# Minibinder variants against a Hyphomicrobiales FkbM methyltransferase domain protein

The target was a methyltransferase FkbM domain-containing protein from Hyphomicrobiales.

Target sequence: MVAVDPLLGTPSPIVLSFGLGDDISFDQEISKVFGAKVFGFDPTPASLNWIAAQELPPTVRIYPFGISNFDGEQTFAVSEDDTRSNFSTKMVTGKSIICNVRRYSTILDMLGLATIDVLKLDVEGAEHDVLPEVLGSDVLPRQILVEFHHWWHRTPVEQTYRTVEAIKGQGYTLFHVSPAGHELSFLLTR

Starting binder sequence: MDRDRGRIYEAVLILPDATDDDDEPTFSVYTLRNDDKAELRRLVELTVSAARSALELARARRR

Predicted complex (target, then binder):
């Protein structure tokens, strides 16, 4: 969930959306409602193939790499199911793919971006690796939307709280938690 | 998902939505789960704090 008022006051808000999977309804809606320029990112061929079949607003652009704390290639586990599933515990199949990743600063430079109105992270546990660079950047997103995956990856809830406190420590206010408790929304209020 | 033998604790919250329309209040239902009681309480506290902050942000807009 985004805070509406800051977006209403911003002509053509800039949105970075990581981990699209097989659901771009957020990206389509924020583009339609706010006239946002959406930069969507997903490193996996399954997601990119699904997205290619969708009708995209001209203000939504898709990039075939993920976000990480480094530039390069990263191994991703793949489900044997060809139904456009996201990564799953089916890693016991042993199948993996190599995908491209870039760090936050590289993405900003590549796109020529000096301001970010919304950063959305749905990246299967990489959020704890990515957010320290974001929070230390000269380019702080006005809003941060994060899905935490502690239930799926057995990541301790303590790590989630440390990340939440780090975000708050940069002047963000937590203003929404999703009904299941996994998606958190932050607004820069300082 | 591998929740192999742990108890799952649950908290159900009903919290007001931050809306501009005082005549049509709406509420959201939260079902929060965790296998540790102290961590569930922390998640409840975060959720209540977020709802309060959302209301305060909405009121600041109207001023």

Every effect described here was judged from predicted structures, so both the structures and the outcomes were computed, not measured.

## 1. L43->V

The first variant carried L43->V, and the predicted outcome was a loss of affinity. L43, in the binder's helix, had no stable contact with the target, yet with valine there the binder could not be placed reliably. No lost contact explained this. Valine is shorter than leucine and less comfortable in a helix, so it may have disturbed the binder's own structure. The starting design remained the current lead.

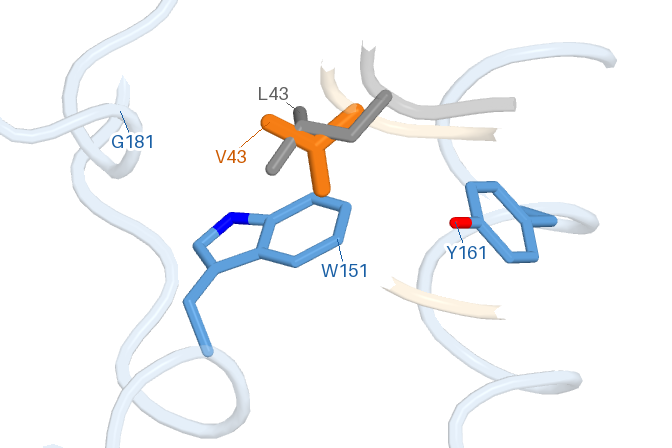
Binder mutation L43->V, with the old side chain in gray, the new one in orange, and target residues W151, Y161 and G181 in blue. Throughout, dashed lines are the polar contacts of just the one model drawn; the description keeps to bonds found in a majority of the models.

## 2. Y30->A

When binding was modelled for Y30->A, the result was a loss relative to the current lead. Y30, on the binder's second strand, had rested against target loop residues S178 and P179. The alanine variant had no dependable docking position. Aromatic rings sit well against proline, and a lone methyl group was probably too short to reach this loop. Tyrosine was kept.

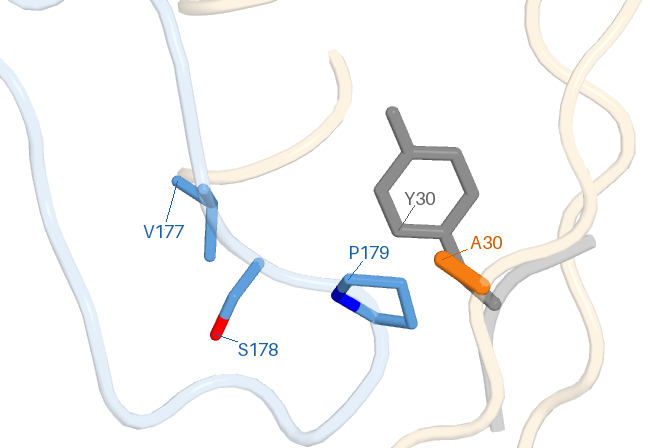
Binder mutation Y30->A beside target residues V177, S178 and P179.

## 3. S49->E

The mutation S49->E improved predicted binding over the current lead. In the binder's helix, S49 had only grazed target L174, whereas glutamate formed a salt bridge with target K168. The longer side chain brought a negative charge within reach of the lysine's positive one, which was the likely source of the gain. This variant became the current lead.

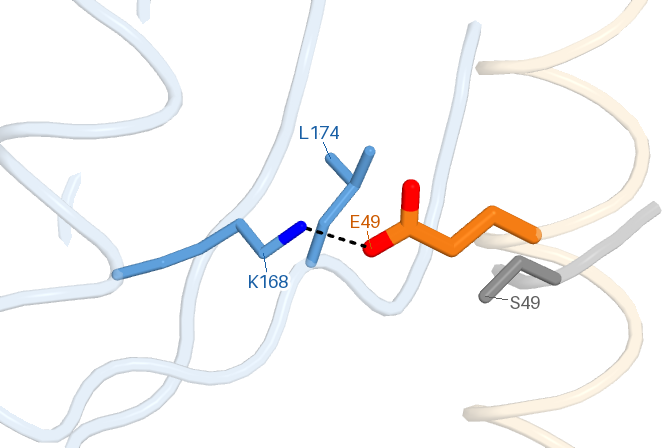
Binder mutation S49->E with target residues K168 and L174.

## 4. N34->D

For predicted binding, N34->D was very harmful. N34, on the binder's second strand, had lightly brushed target H150, W151 and V157, and the aspartate variant yielded no trustworthy complex. The two side chains are nearly the same size, but aspartate carries a charge and lacks the amide's hydrogen bond donor. A charge may have been costly beside this largely nonpolar patch. The mutation was dropped.

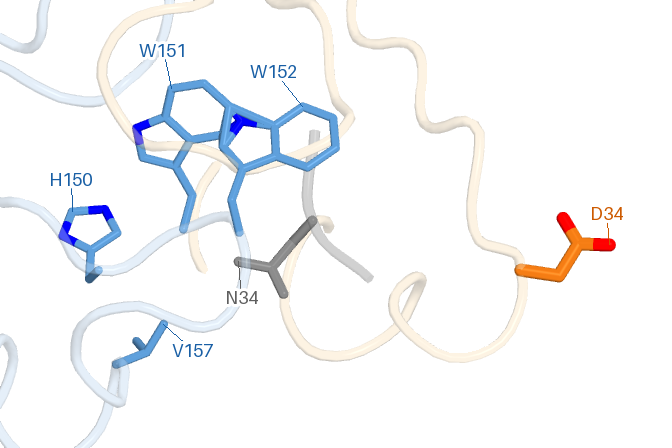
Binder mutation N34->D, laid onto the earlier design's pose, with target residues H150, W151, W152 and V157.

## 5. E49->Y

Against the current lead, E49->Y was predicted to bind more weakly. The tyrosine lay against target K168 and L174 and hydrogen bonded to K168, but the salt bridge was gone. Elsewhere, binder Y30 gained contact with target V177, and binder R42 paired with target E158. Binder L46, however, lost target L174, and binder A50 lost target F175 and H176. The new contacts apparently did not repay the missing charge pair and the looser seating of the helix, and E49 stayed.

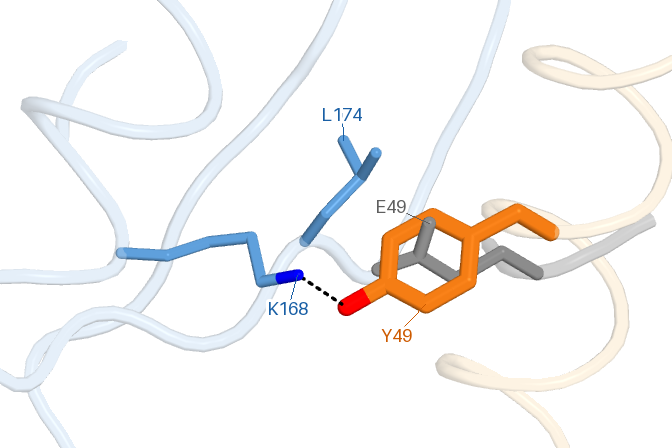
Binder mutation E49->Y with target residues K168 and L174.

## 6. E45->I

For E45->I, the prediction was a drop in affinity. Neither side chain at this position in the binder's helix held a lasting contact with the target. The only change was a new salt bridge between binder R42 and target E158, so the contacts did not explain the loss. The current lead was retained.

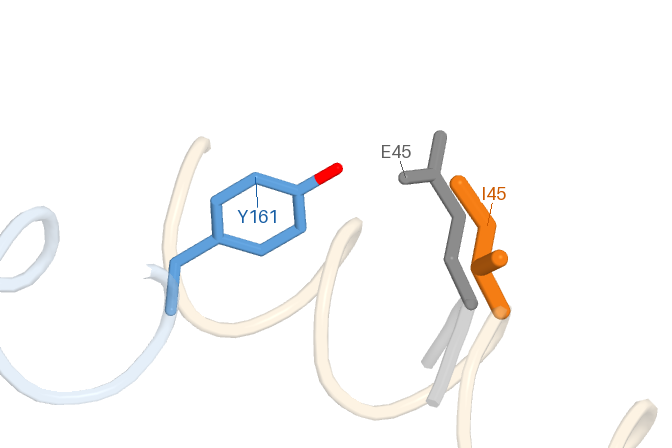
Binder mutation E45->I near target residue Y161.

## 7. Y30->R

Modelled binding for the Y30->R variant came out about level with the current lead. Arginine kept the binder strand's contact with target P179, gave up target S178, and hydrogen bonded to the backbone of target V177. The backbone hydrogen bond from binder T31 to target P179 disappeared, as did the contact between binder T47 and target V177. A long side chain with a bond of its own to the target seemed able to offset these losses. With no advantage, it was not adopted.

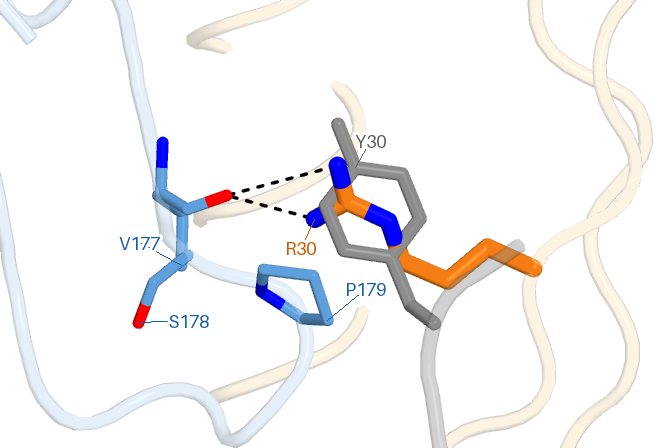
Binder mutation Y30->R beside target residues V177, S178 and P179.

## 8. S53->V

The mutation S53->V greatly weakened predicted binding. From the binder's helix, the S53 hydroxyl had hydrogen bonded to the backbone of target strand residue L174. With valine, no convincing bound arrangement emerged. Valine's side chain cannot make that bond and is also bulkier, so the lost bond, crowding, or both could have been responsible. Serine was kept.

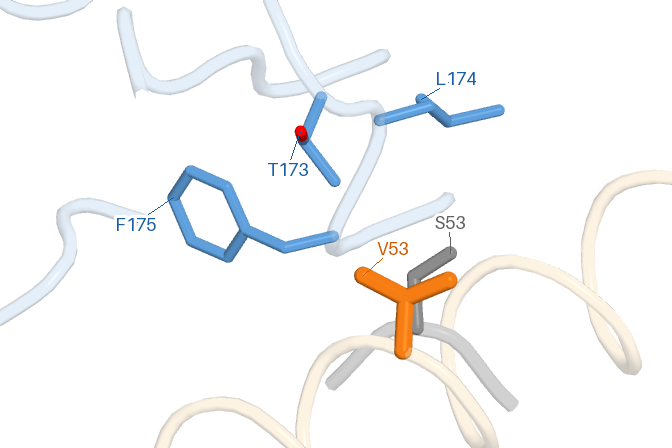
Binder mutation S53->V with target residues T173, L174 and F175.

## 9. E45->L

For predicted binding, E45->L was of little consequence. Like glutamate, leucine at this binder helix position made no persistent contact with the target. Since isoleucine had done worse, removing the charge was unlikely to be the whole reason for that earlier loss. Isoleucine branches next to the backbone and suits helices less well than leucine, which may have made the difference. The current lead kept E45.

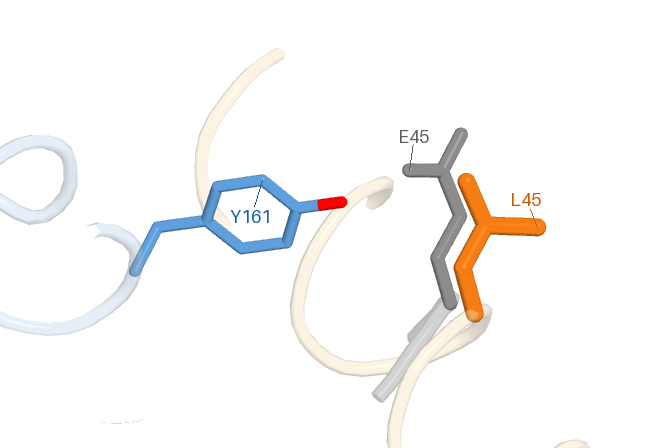
Binder mutation E45->L near target residue Y161.

## 10. A54->L

Compared with the current lead, A54->L was weaker in the prediction. Both side chains met target F175 from the binder's helix, and the differences appeared over on the binder's second strand. There, L32 gained contact with target P179, while Y30 lost target S178 and P179 and T31 lost its backbone bond to target P179. The larger residue may have wedged against the target's phenylalanine and shifted the binder. Alanine stayed.

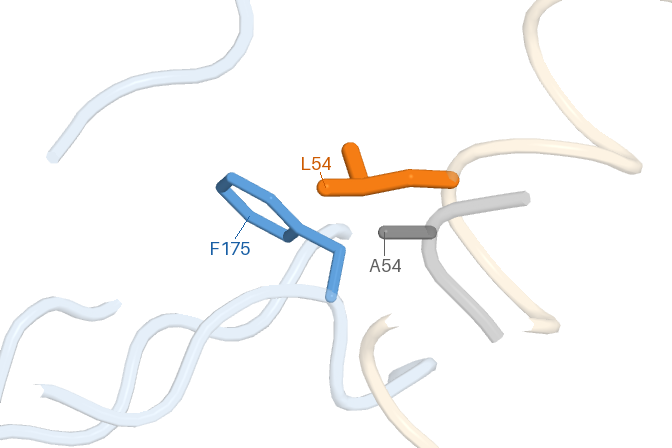
Binder mutation A54->L with target residue F175.

## 11. D35->E

The D35->E variant had essentially no predicted change in affinity. In a binder loop, D35 had touched and hydrogen bonded to target H153. Glutamate, one carbon longer, instead lay against target R154 and formed a salt bridge with it. One polar interaction seemed to have been traded for another of similar worth, so a new salt bridge did not guarantee a gain. The mutation was not carried forward.

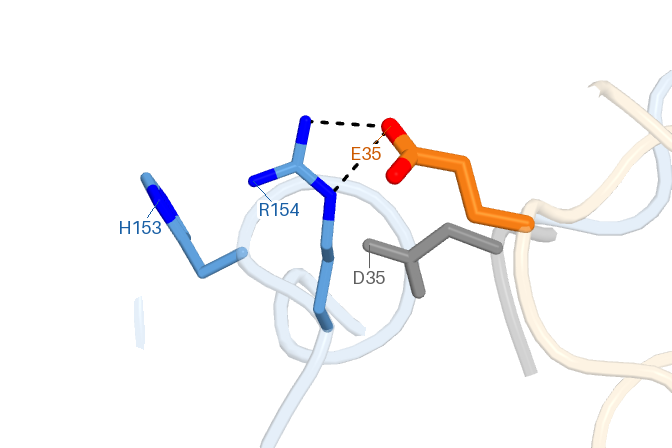
Binder mutation D35->E with target residues H153 and R154.

## 12. R42->F

When binding was computed for R42->F, the result was rough parity with the current lead. R42, in the binder's helix, had leaned on target Y161, and phenylalanine spread across target V157, T160 and Y161. Meanwhile, binder Y30 came away from target S178 and P179, and binder T31 lost its backbone bond to target P179. Broader packing on the target helix plausibly balanced the loss at the target loop. R42 was retained.

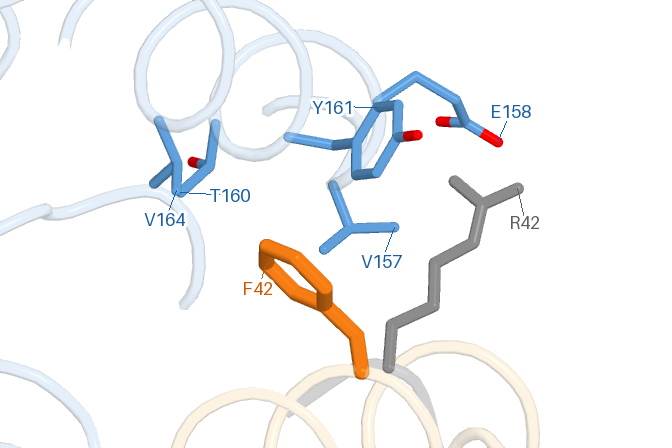
Binder mutation R42->F with target residues V157, E158, T160, Y161 and V164.

## 13. L46->F

The mutation L46->F weakened predicted binding relative to the current lead. From the binder's helix, L46 had nestled against target Y161 and L174. Phenylalanine kept both and also reached target V164, so the contacts alone did not account for the decline. The rigid ring may have fitted this hydrophobic patch less comfortably than leucine, which stayed in place.

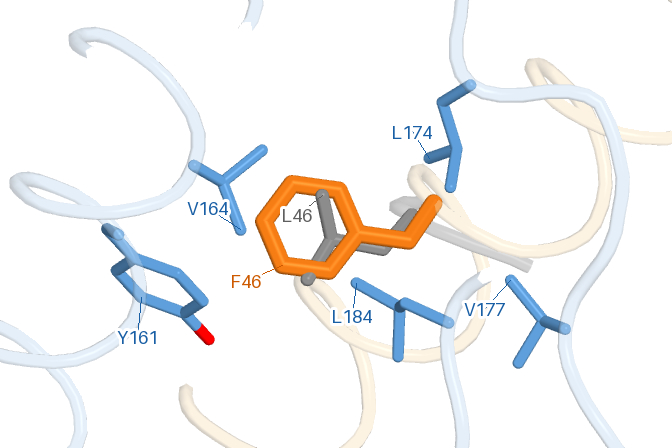
Binder mutation L46->F among target residues Y161, V164, L174, V177 and L184.

## 14. K37->P

For predicted binding, K37->P was beneficial. Neither residue held a consistent contact with the target, so any effect was presumably indirect. Position 37 lay at the beginning of the binder's helix, where proline is often well tolerated and its restricted backbone could have steadied the fold. This variant, carrying both E49 and P37, became the current lead.

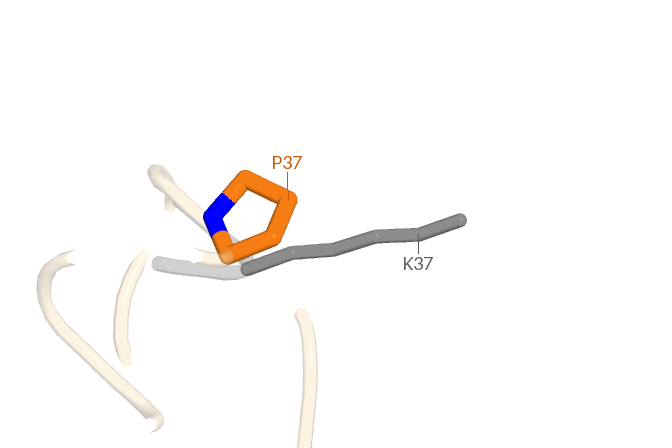
Binder mutation K37->P, with no target residue close enough to be drawn.

## 15. S28->T

Set against the current lead, S28->T was about equivalent in predicted binding. S28, on the binder's second strand, had no regular partner on the target, and threonine only skimmed target P179. The extra methyl group apparently added too little to matter, and serine was kept.

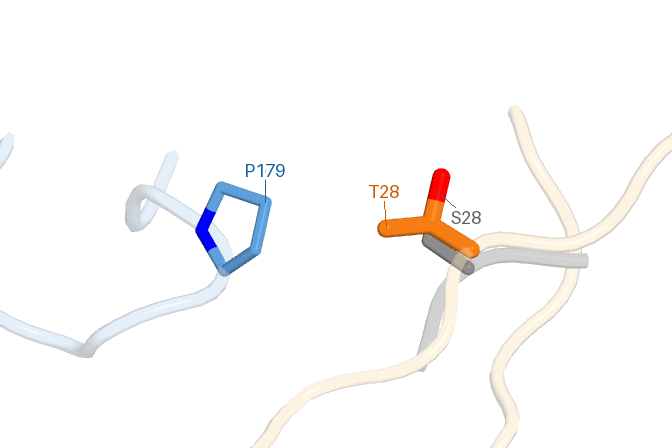
Binder mutation S28->T near target residue P179.

## 16. Y30->V

With Y30->V, the predicted outcome was reduced affinity. Where the binder's tyrosine had covered target S178 and P179, valine scarcely reached P179. Binder T31 lost its backbone bond to that proline, although binder L57 gained contact with target L187. Alanine and valine had now both fallen short at position 30 while arginine had held level, suggesting that reach mattered more than an aromatic ring as such. Y30 stayed.

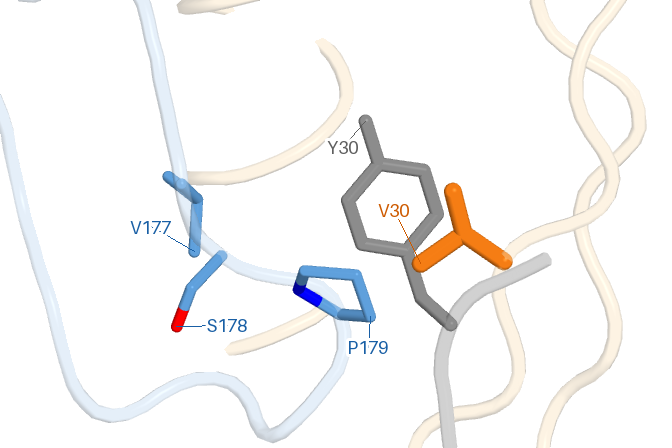
Binder mutation Y30->V beside target residues V177, S178 and P179.

## 17. E39->G

Modelled binding for the E39->G variant showed a large gain over the current lead. Early in the binder's helix, E39 had pressed against target V157 and hydrogen bonded to its backbone, whereas glycine made only glancing contact. Losing those interactions did not itself explain a gain. Removing the side chain may have relieved crowding, or spared a negative charge from sitting near target E158. This variant became the current lead, adding G39 to P37 and E49.

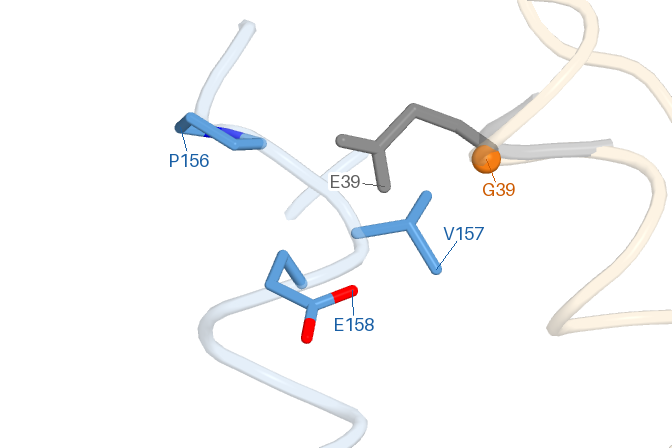
Binder mutation E39->G with target residues P156, V157 and E158.

## 18. A50->L

The mutation A50->L sharply weakened predicted binding relative to the current lead. A50, in the binder's helix, had fitted closely against target strand residues L174, F175, H176 and V177. With leucine, the binder's position on the target became uncertain. The methyl group probably filled the available space already, so that a larger side chain would have pushed the surfaces apart. Alanine was kept.

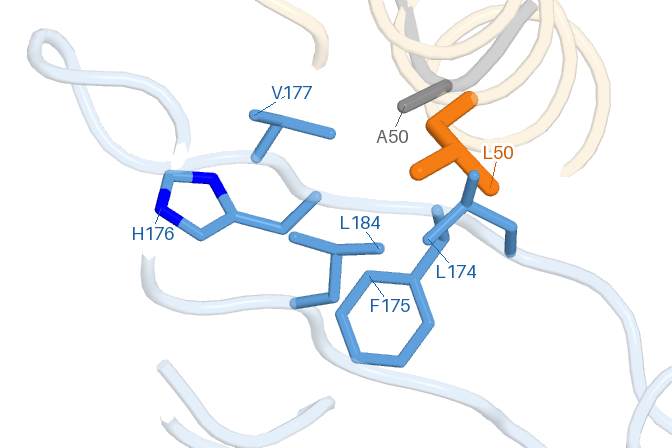
Binder mutation A50->L, laid onto the earlier design's pose, with target residues L174, F175, H176, V177 and L184.

## The best design and what the predictions favored

The best design overall was variant 17, which combined S49->E, K37->P and E39->G. Its complex was modelled with confidence, and its predicted binding was far better than that of the starting design.

Final binder sequence: MDRDRGRIYEAVLILPDATDDDDEPTFSVYTLRNDDPAGLRRLVELTVEAARSALELARARRR

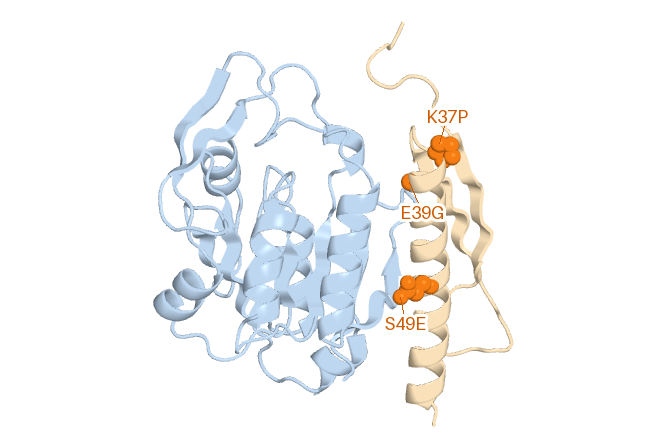
The whole final complex, with the target in pale blue, the binder in pale orange, and the side chains that differ from the start as orange spheres.

In this model, the binder's helix lay across the target strand from L174 to V177 and the target helix from V157 to K168. Binder L43 now touched target V157, and binder T47 met target V177. Salt bridges joined binder D2, R42 and R61 to target R154, E158 and D5, respectively. Binder R5, I8 and R33 gathered around target W151, although R5 also sat near the like charge of target R154. These three binder positions were never varied, so their importance remained untested.

At the center of the interface, the predictions favored a close fit over added bulk. That meant leucine at binder position 46 against target Y161, V164 and L174, alanine at binder positions 50 and 54, and serine at binder position 53 to bond with the target backbone. Around this core, they favored glutamate at binder position 49 opposite target K168, a long side chain such as tyrosine or arginine at binder position 30 against target P179, and neutral asparagine at binder position 34. Early in the binder's helix, they preferred proline at 37 and, most strongly, glycine at 39 beside target V157.

The binder changes to avoid, according to the predictions, were larger side chains at 46, 50, 53 and 54, short ones at 30, a negative charge at 34, and loss of the charge at 49. Valine at 43 and isoleucine at 45, both branched next to the helix backbone, were also disfavored. Extra contacts alone were a poor guide to predicted affinity, which seemed to depend more on letting the binder's helix sit snugly against the target.